The target is a [ribosomal protein bS18]-alanine N-acetyltransferase from a Deltaproteobacteria bacterium: MRREDLLGVLDIERRSFAQPWSRAFFEKELATPFARLVVAVEEGRSGPAVVGYTCRWRVTDEVHVLNVAVHPERRGRGFGRLLLEGIVGEARSSRARVVYLEVRAGNVVARRLYRSLGFRELGIRRGYYGPGQDAIVMELRLGYW

The starting design is a 63-residue minibinder: MFAFESREDLEFYQDLRAFIDRAREALRQGGLNPGDRARLRIQLGRAERLLDEMEARFRRPER

In silico complex, binder last:
């Protein structure tokens, strides 16, 4: 992700969350050595537009997905799958052993998508997102090296 | 004491420790908006777990 893409990422963030992250937070992520921020861009009449983004960390041989977001007006068109496939493809080509993520327990749609890509549910982190807001931990083993 | 298998692993360890130190300080100082604070707490917890895993993985027995 480039710094010029940040306006599109912030637009998605503001439309998606009641308490969006600041520009400063995203700039900090861009400066973090083990972090990768990647955008999905769709060509339009007015040039390219950011339609989704991911944040992930690579630490040793593990990939940790922090966020996957799709512009609300572009949901249901397969961009979430495209973003996830990009993460997994990059992890395989860089010989990562495993990809991890957390997802809200109530987000049935996302959980189904991740399972269709081969992720399996490992367990629950109770209260991870706040009181009564549990996360499901999911893992994709890449099985190499 | 730790015995890292590669220079890349040592660099990840050092970067992870630096991130943890900065995140702890930022949370102590305050001034973060609620969204940033909530995310930073999650990131800090993840970083701390990763650091513990690296330390366990590369720990050398004392002599």
């Amino acid at each position: 992700m480039r710094r010029e893409d940040l306006l599109g990422v912030l637009d998605i963030e503001r439309r998606s969350f009641a308490q969006p992250w600041s520009r400063a937070f995203f700039e900090k992520e861009l400066a973090t050595p083990f972090a990768r921020l990647v955008v999905a861009v769709e060509e339009g009449r007015s040039g390219p537009a950011v339609v989704g983004y991911t944040c992930r960390w690579r630490v040793t041989d593990e990939v940790h997905v922090l966020n996957v977001a799709v512009h609300p007006e572009r949901r249901g068109r397969g961009f979430g799958r495209l973003l996830l496939e990009g993460i997994v493809g990059e992890a395989r080509s860089s010989r990562a052993r495993v990809v991890y993520l957390e997802v809200r327990a109530g987000n049935v749609v996302a959980r189904r998508l991740y399972r269709s890509l081969g992720f399996r549910e490992l367990g629950i982190r109770r209260g991870y997102y706040g009181p009564g807001q549990d996360a499901i931990v999911m893992e994709l083993r890449l099985g190499y090296w | 004491m730790f015995a890292f298998e590669s220079r890349e692993d040592l660099e990840f360890y050092q970067d992870l420790r630096a991130f943890i130190d900065r995140a702890r300080e930022a949370l102590r100082q305050g001034g973060l908006n609620p969204g940033d604070r909530a995310r930073l707490r999650i990131q800090l917890g993840r970083a701390e777990r990763l650091l513990d895993e690296m330390e366990a993985r590369f720990r050398r027995p004392e002599r």

The site combines strand residues, including W57, V59 and H64, with helical F25 and E29 and loops bearing W21, S22, F34 and Y128. The binder's first helix lies against the target's F34, while its second runs from S22 across W57 to D61. All structures and binding outcomes here are computed, not measured.

Each variant is compared with the template, the best design so far. Mutated positions always belong to the binder.

## Variant 1: positions 42 and 46

The mutations are I to H at position 42 and R to L at position 46, and the predicted verdict is stabilizing for binding. In the second helix, I42 packs against the target's Y128 and Y129; histidine keeps Y128 and hydrogen-bonds to its backbone. R46 touches the target's W57 and L66, with a salt bridge to E102 and a hydrogen bond to Y128; leucine simply rests on W57 and H64. A nonpolar group may suit these rings, though neither mutation is tested alone. Both enter the template.

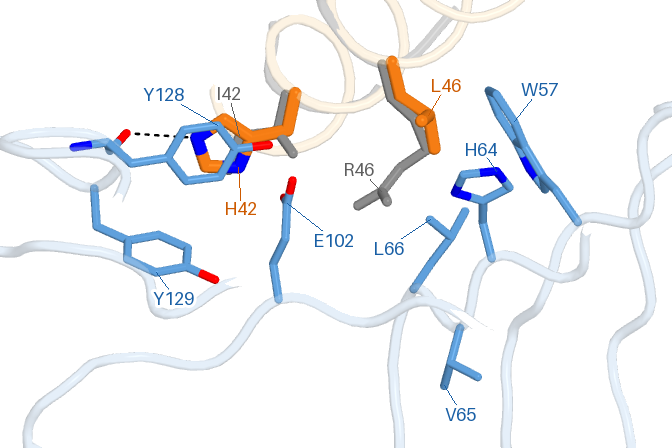
R to L at 46 and I to H at 42, with old side chains gray, new ones orange, and target residues, including W57, H64 and Y128, blue. These views use one predicted model apiece and draw its polar contacts as dashes; the text goes by what most predictions agree on, which may be fewer bonds.

## Variant 2: position 36

As a result of D to Y at position 36, much predicted affinity is lost. D36, early in the second helix, touches the target's F25 and hydrogen-bonds to the side chain and backbone of S22. A bulky phenol probably cannot replace that compact acceptor, but no reliable complex emerges to show this.

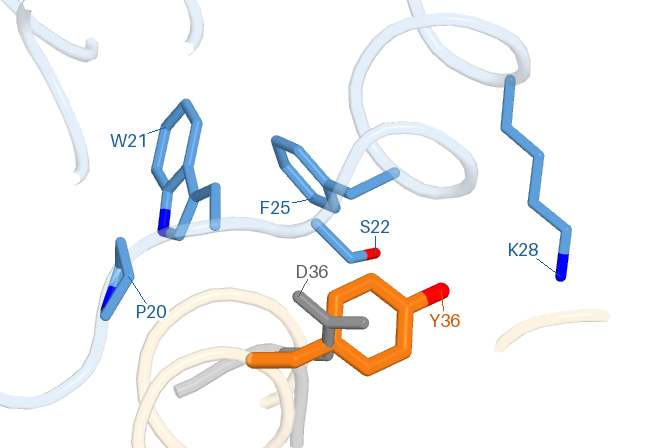
D to Y at 36, near the target's W21, S22 and F25.

## Variant 3: positions 35 and 57

Given G to R at position 35 and R to E at position 57, modelled binding drops sharply. The binder's G35 grazes the target's Q19, P20 and W21, and its R57 pairs with the target's D61. Crowding at one end of the helix or charge repulsion at the other could be responsible; the resulting placement is too uncertain to tell.

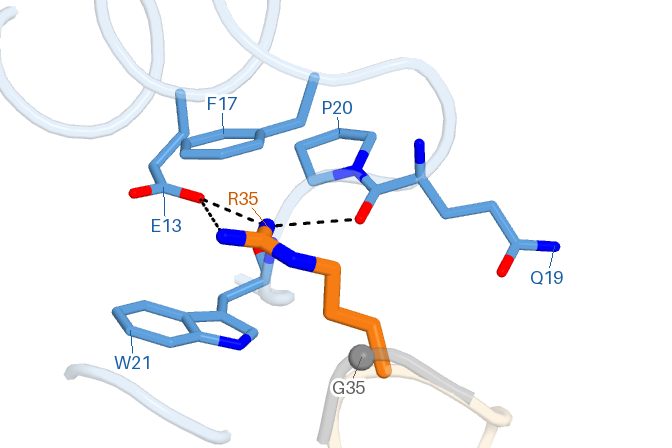
G to R at 35, beside the target's Q19, P20 and W21.

## Variant 4: position 12

In silico, F to T at position 12 should raise affinity. In the template, this first-helix phenylalanine touches the target's F34 and T60, whereas threonine sits against V59. A small branched side chain may fit this strand more comfortably than a ring. The template takes on T12.

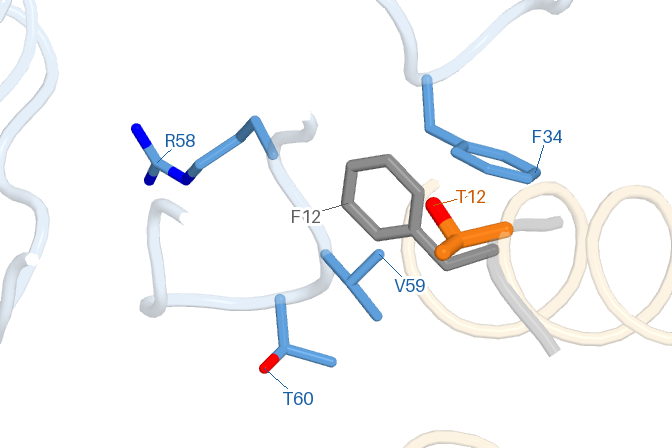
F to T at 12, with the target's F34, V59 and T60.

## Variant 5: positions 16 and 40

The pairing of L to Q at position 16 and L to S at position 40 is predicted to destabilize binding. Glutamine keeps leucine's contact with the target's F34 and reaches V59, but puts a polar amide on a hydrophobic surface. Serine nearly loses the contact L40 makes with the target's F25. Either could weaken nonpolar packing. The binder's Q43 also loses a hydrogen bond to the target's K28.

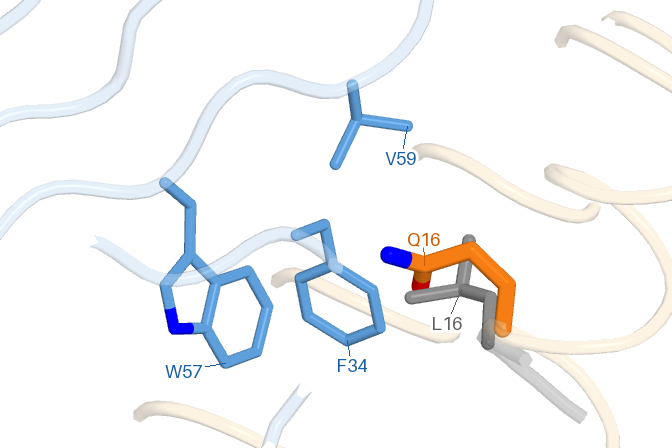
L to Q at 16, facing the target's F34, W57 and V59.

## Variant 6: positions 15, 22 and 45

With D to G at position 15, R to W at position 22 and G to A at position 45, predicted affinity is neither gained nor lost. Glycine gives up most of aspartate's contact with the target's P33 and F34, tryptophan newly reaches K28, and position 45 stays clear. The binder's Q43 again loses its bond to K28, suggesting that bond is dispensable. The template is unchanged.

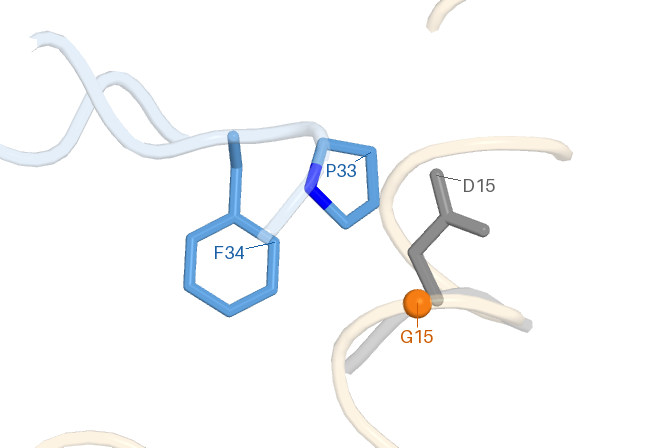
D to G at 15, beside the target's P33 and F34.

## Variant 7: positions 39 and 46

Computed binding, given R to L at position 39 and L to T at position 46, falls steeply. Position 39 still touches the target's W21 and F25, and position 46 still touches W57 and H64. Apart from Q43 losing its bond to the target's K28, also seen without penalty, the contacts offer no explanation. Threonine may cover the rings less well or favor the helix less, but either mutation could be responsible.

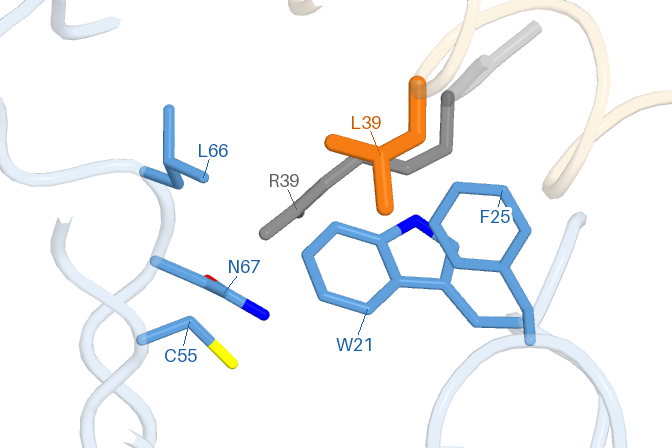
R to L at 39, near the target's W21 and F25.

## Variant 8: position 56

In silico, A to R at position 56 should not alter affinity. Neither side chain engages the target from this spot late in the second helix, and Q43's bond to the target's K28 lapses without evident cost.

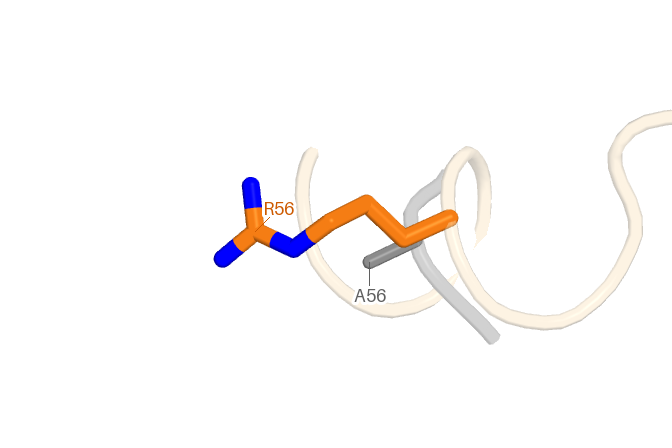
A to R at 56, with no target residue close enough to draw.

## Variant 9: position 52

For D to A at position 52, the computed verdict is neutral. Neither residue makes lasting target contact, so this second-helix charge appears unnecessary.

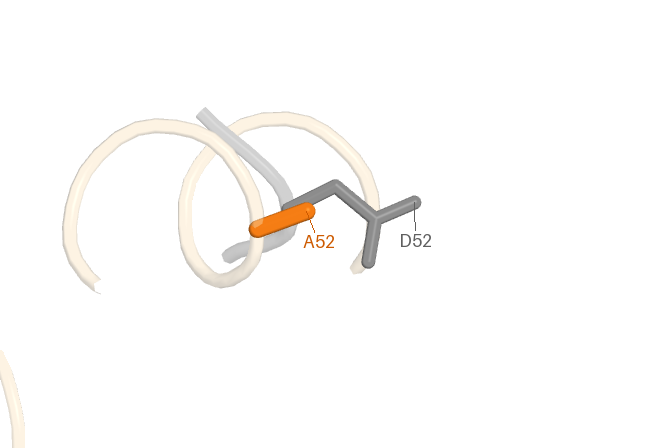
D to A at 52, with no target residue nearby.

## Variant 10: positions 22 and 39

After R to W at position 22 and R to N at position 39, expected affinity is essentially unchanged. Tryptophan again meets the target's K28 as the binder's Q43 loses its bond there. Asparagine retains arginine's packing on the target's W21 and F25, so a long cationic side chain seems unnecessary. Neither mutation is kept.

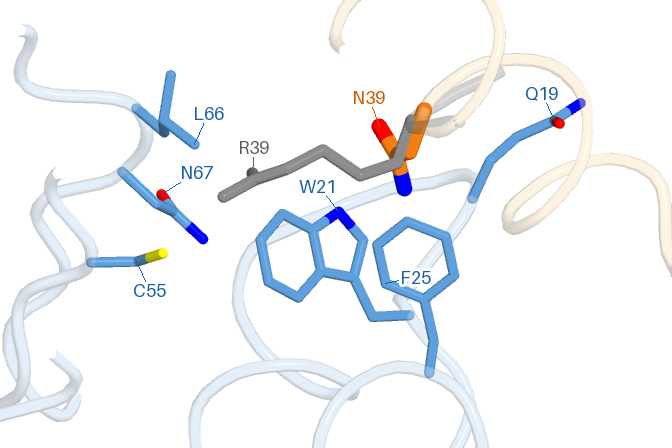
R to N at 39, with the target's Q19, W21 and F25.

## Variant 11: positions 21, 38 and 39

Given D to R at position 21, A to V at position 38 and R to N at position 39, predicted binding rises. The binder's positions 21 and 38 make no sustained target contact before or after. Asparagine keeps the target's W21 and F25 and now hydrogen-bonds to the backbone of Q19, while the binder's H42 recovers its bond to the Y128 backbone. Since N39 brings no gain alongside W22, its new companions may help seat it, though no contribution is isolated. All three join the template.

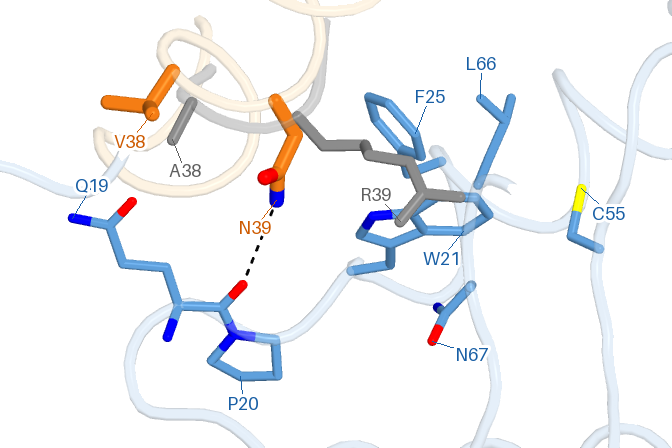
R to N at 39 and A to V at 38, near the target's Q19, W21 and F25.

## Variant 12: position 15

In silico, D to G at position 15 should leave affinity much the same. Now tested alone, glycine again only brushes the target's P33 and F34, while the binder's M54 picks up V59. The aspartate's packing seems to contribute little.

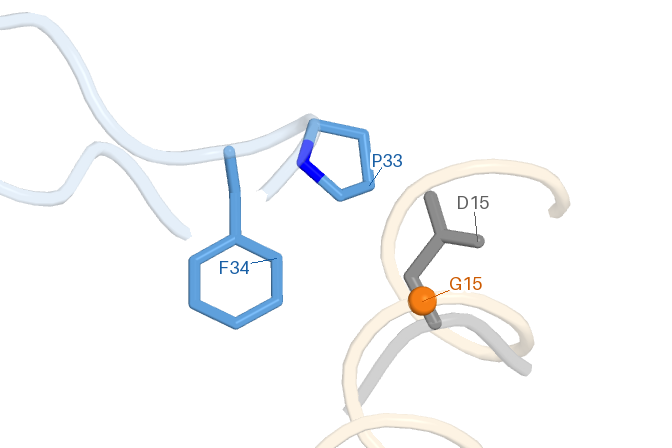
D to G at 15, next to the target's P33 and F34.

## Variant 13: position 14

The mutation Q to E at position 14 is predicted to be neutral for binding. Like the amide, the acid finds no target partner from this first-helix position.

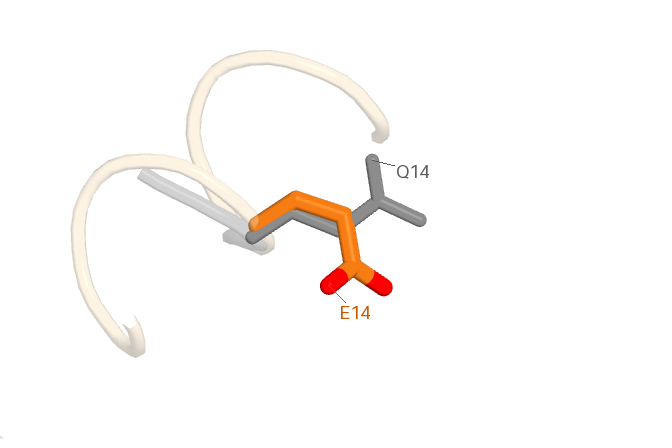
Q to E at 14, with no target residue in range.

## Variant 14: position 13

With Y to H at position 13, modelled affinity is neither gained nor lost. Neither ring engages the target, which probably explains the tolerance.

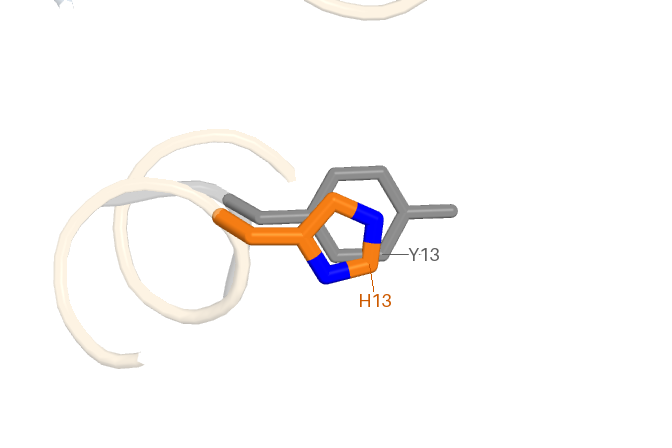
Y to H at 13, with no target residue near enough to show.

## Variant 15: positions 42, 43 and 53

Expected binding, given H to Y at position 42, Q to K at position 43 and E to N at position 53, drops. Tyrosine keeps the target's Y128, reaches L66 and trades histidine's backbone bond for one to E102. Lysine keeps the target's F25 and W57, adds L66, and replaces glutamine's bonds to K28 and E29 with a salt bridge to E29. Asparagine removes a like-charge approach to the target's E62.

These look attractive, but the binder's N39 also loses its bond to the target's Q19. The backbone hydrogen bonds may be worth more than the new contacts, although the mutations cannot be separated.

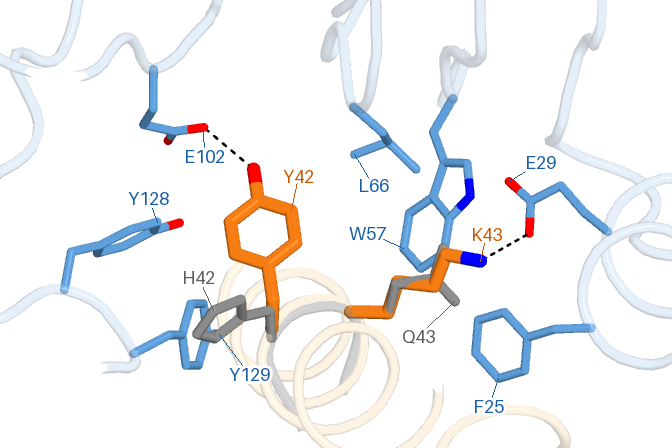
Q to K at 43 and H to Y at 42, among the target's E29, W57, E102 and Y128.

## Variant 16: position 51

In silico, L to V at position 51 should not change affinity. Neither residue holds a target contact from this second-helix position, and the binder's L16 reaches the target's V59 without evident benefit.

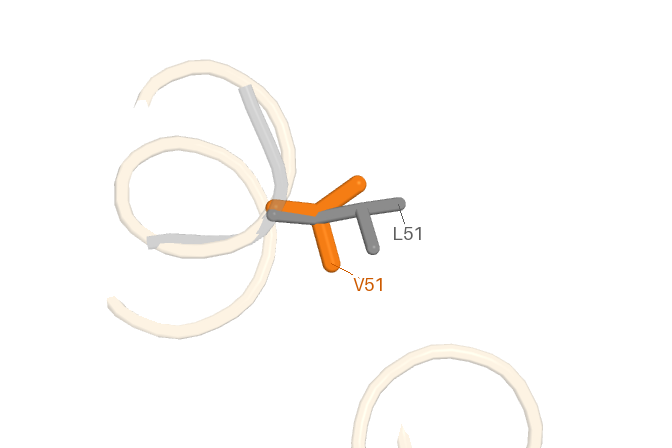
L to V at 51, with no target residue close by.

## What the target favors

The best design is variant 11, carrying T12, R21, V38, N39, H42 and L46. Its modelled interface is confident, and it is predicted to bind far better than the start.

Its sequence is: MFAFESREDLETYQDLRAFIRRAREALRQGGLNPGDRVNLRHQLGLAERLLDEMEARFRRPER

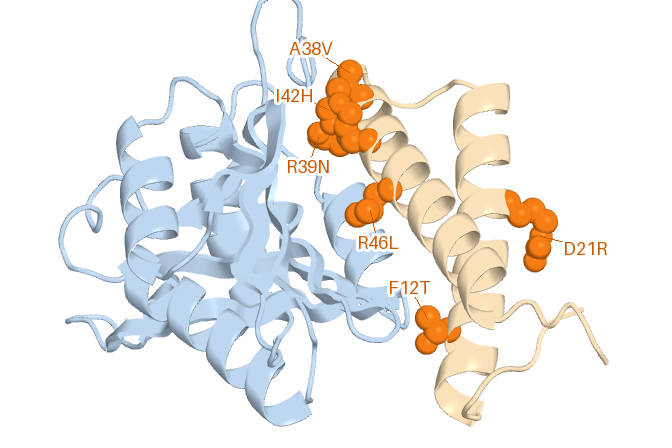
The final complex, with the target pale blue, the binder pale orange and side chains that differ from the start as orange spheres.

The predictions favor a hydrophobic center: the binder's L16, F19, L46, A47 and L50 cover the target's F34, W57, V59 and H64, though 19, 47 and 50 are never varied. Beside it, position 12 prefers small threonine to phenylalanine.

Around this center, the favored design uses compact polar side chains to grip the target's backbone: D36 at S22, N39 at Q19 and H42 at Y128. The binder's Q43 bonds to the target's E29, and its R57 pairs with D61. Binder positions 13, 14, 15, 51, 52 and 56 tolerate the mutations tried.

The predictions argue against tyrosine at 36. With less certainty, because the mutations come in groups, they discourage bulk at 35, an acid at 57, polar replacements for leucines 16 and 40, leucine at 39 with threonine at 46, and trading backbone hydrogen bonds for additional side-chain contacts.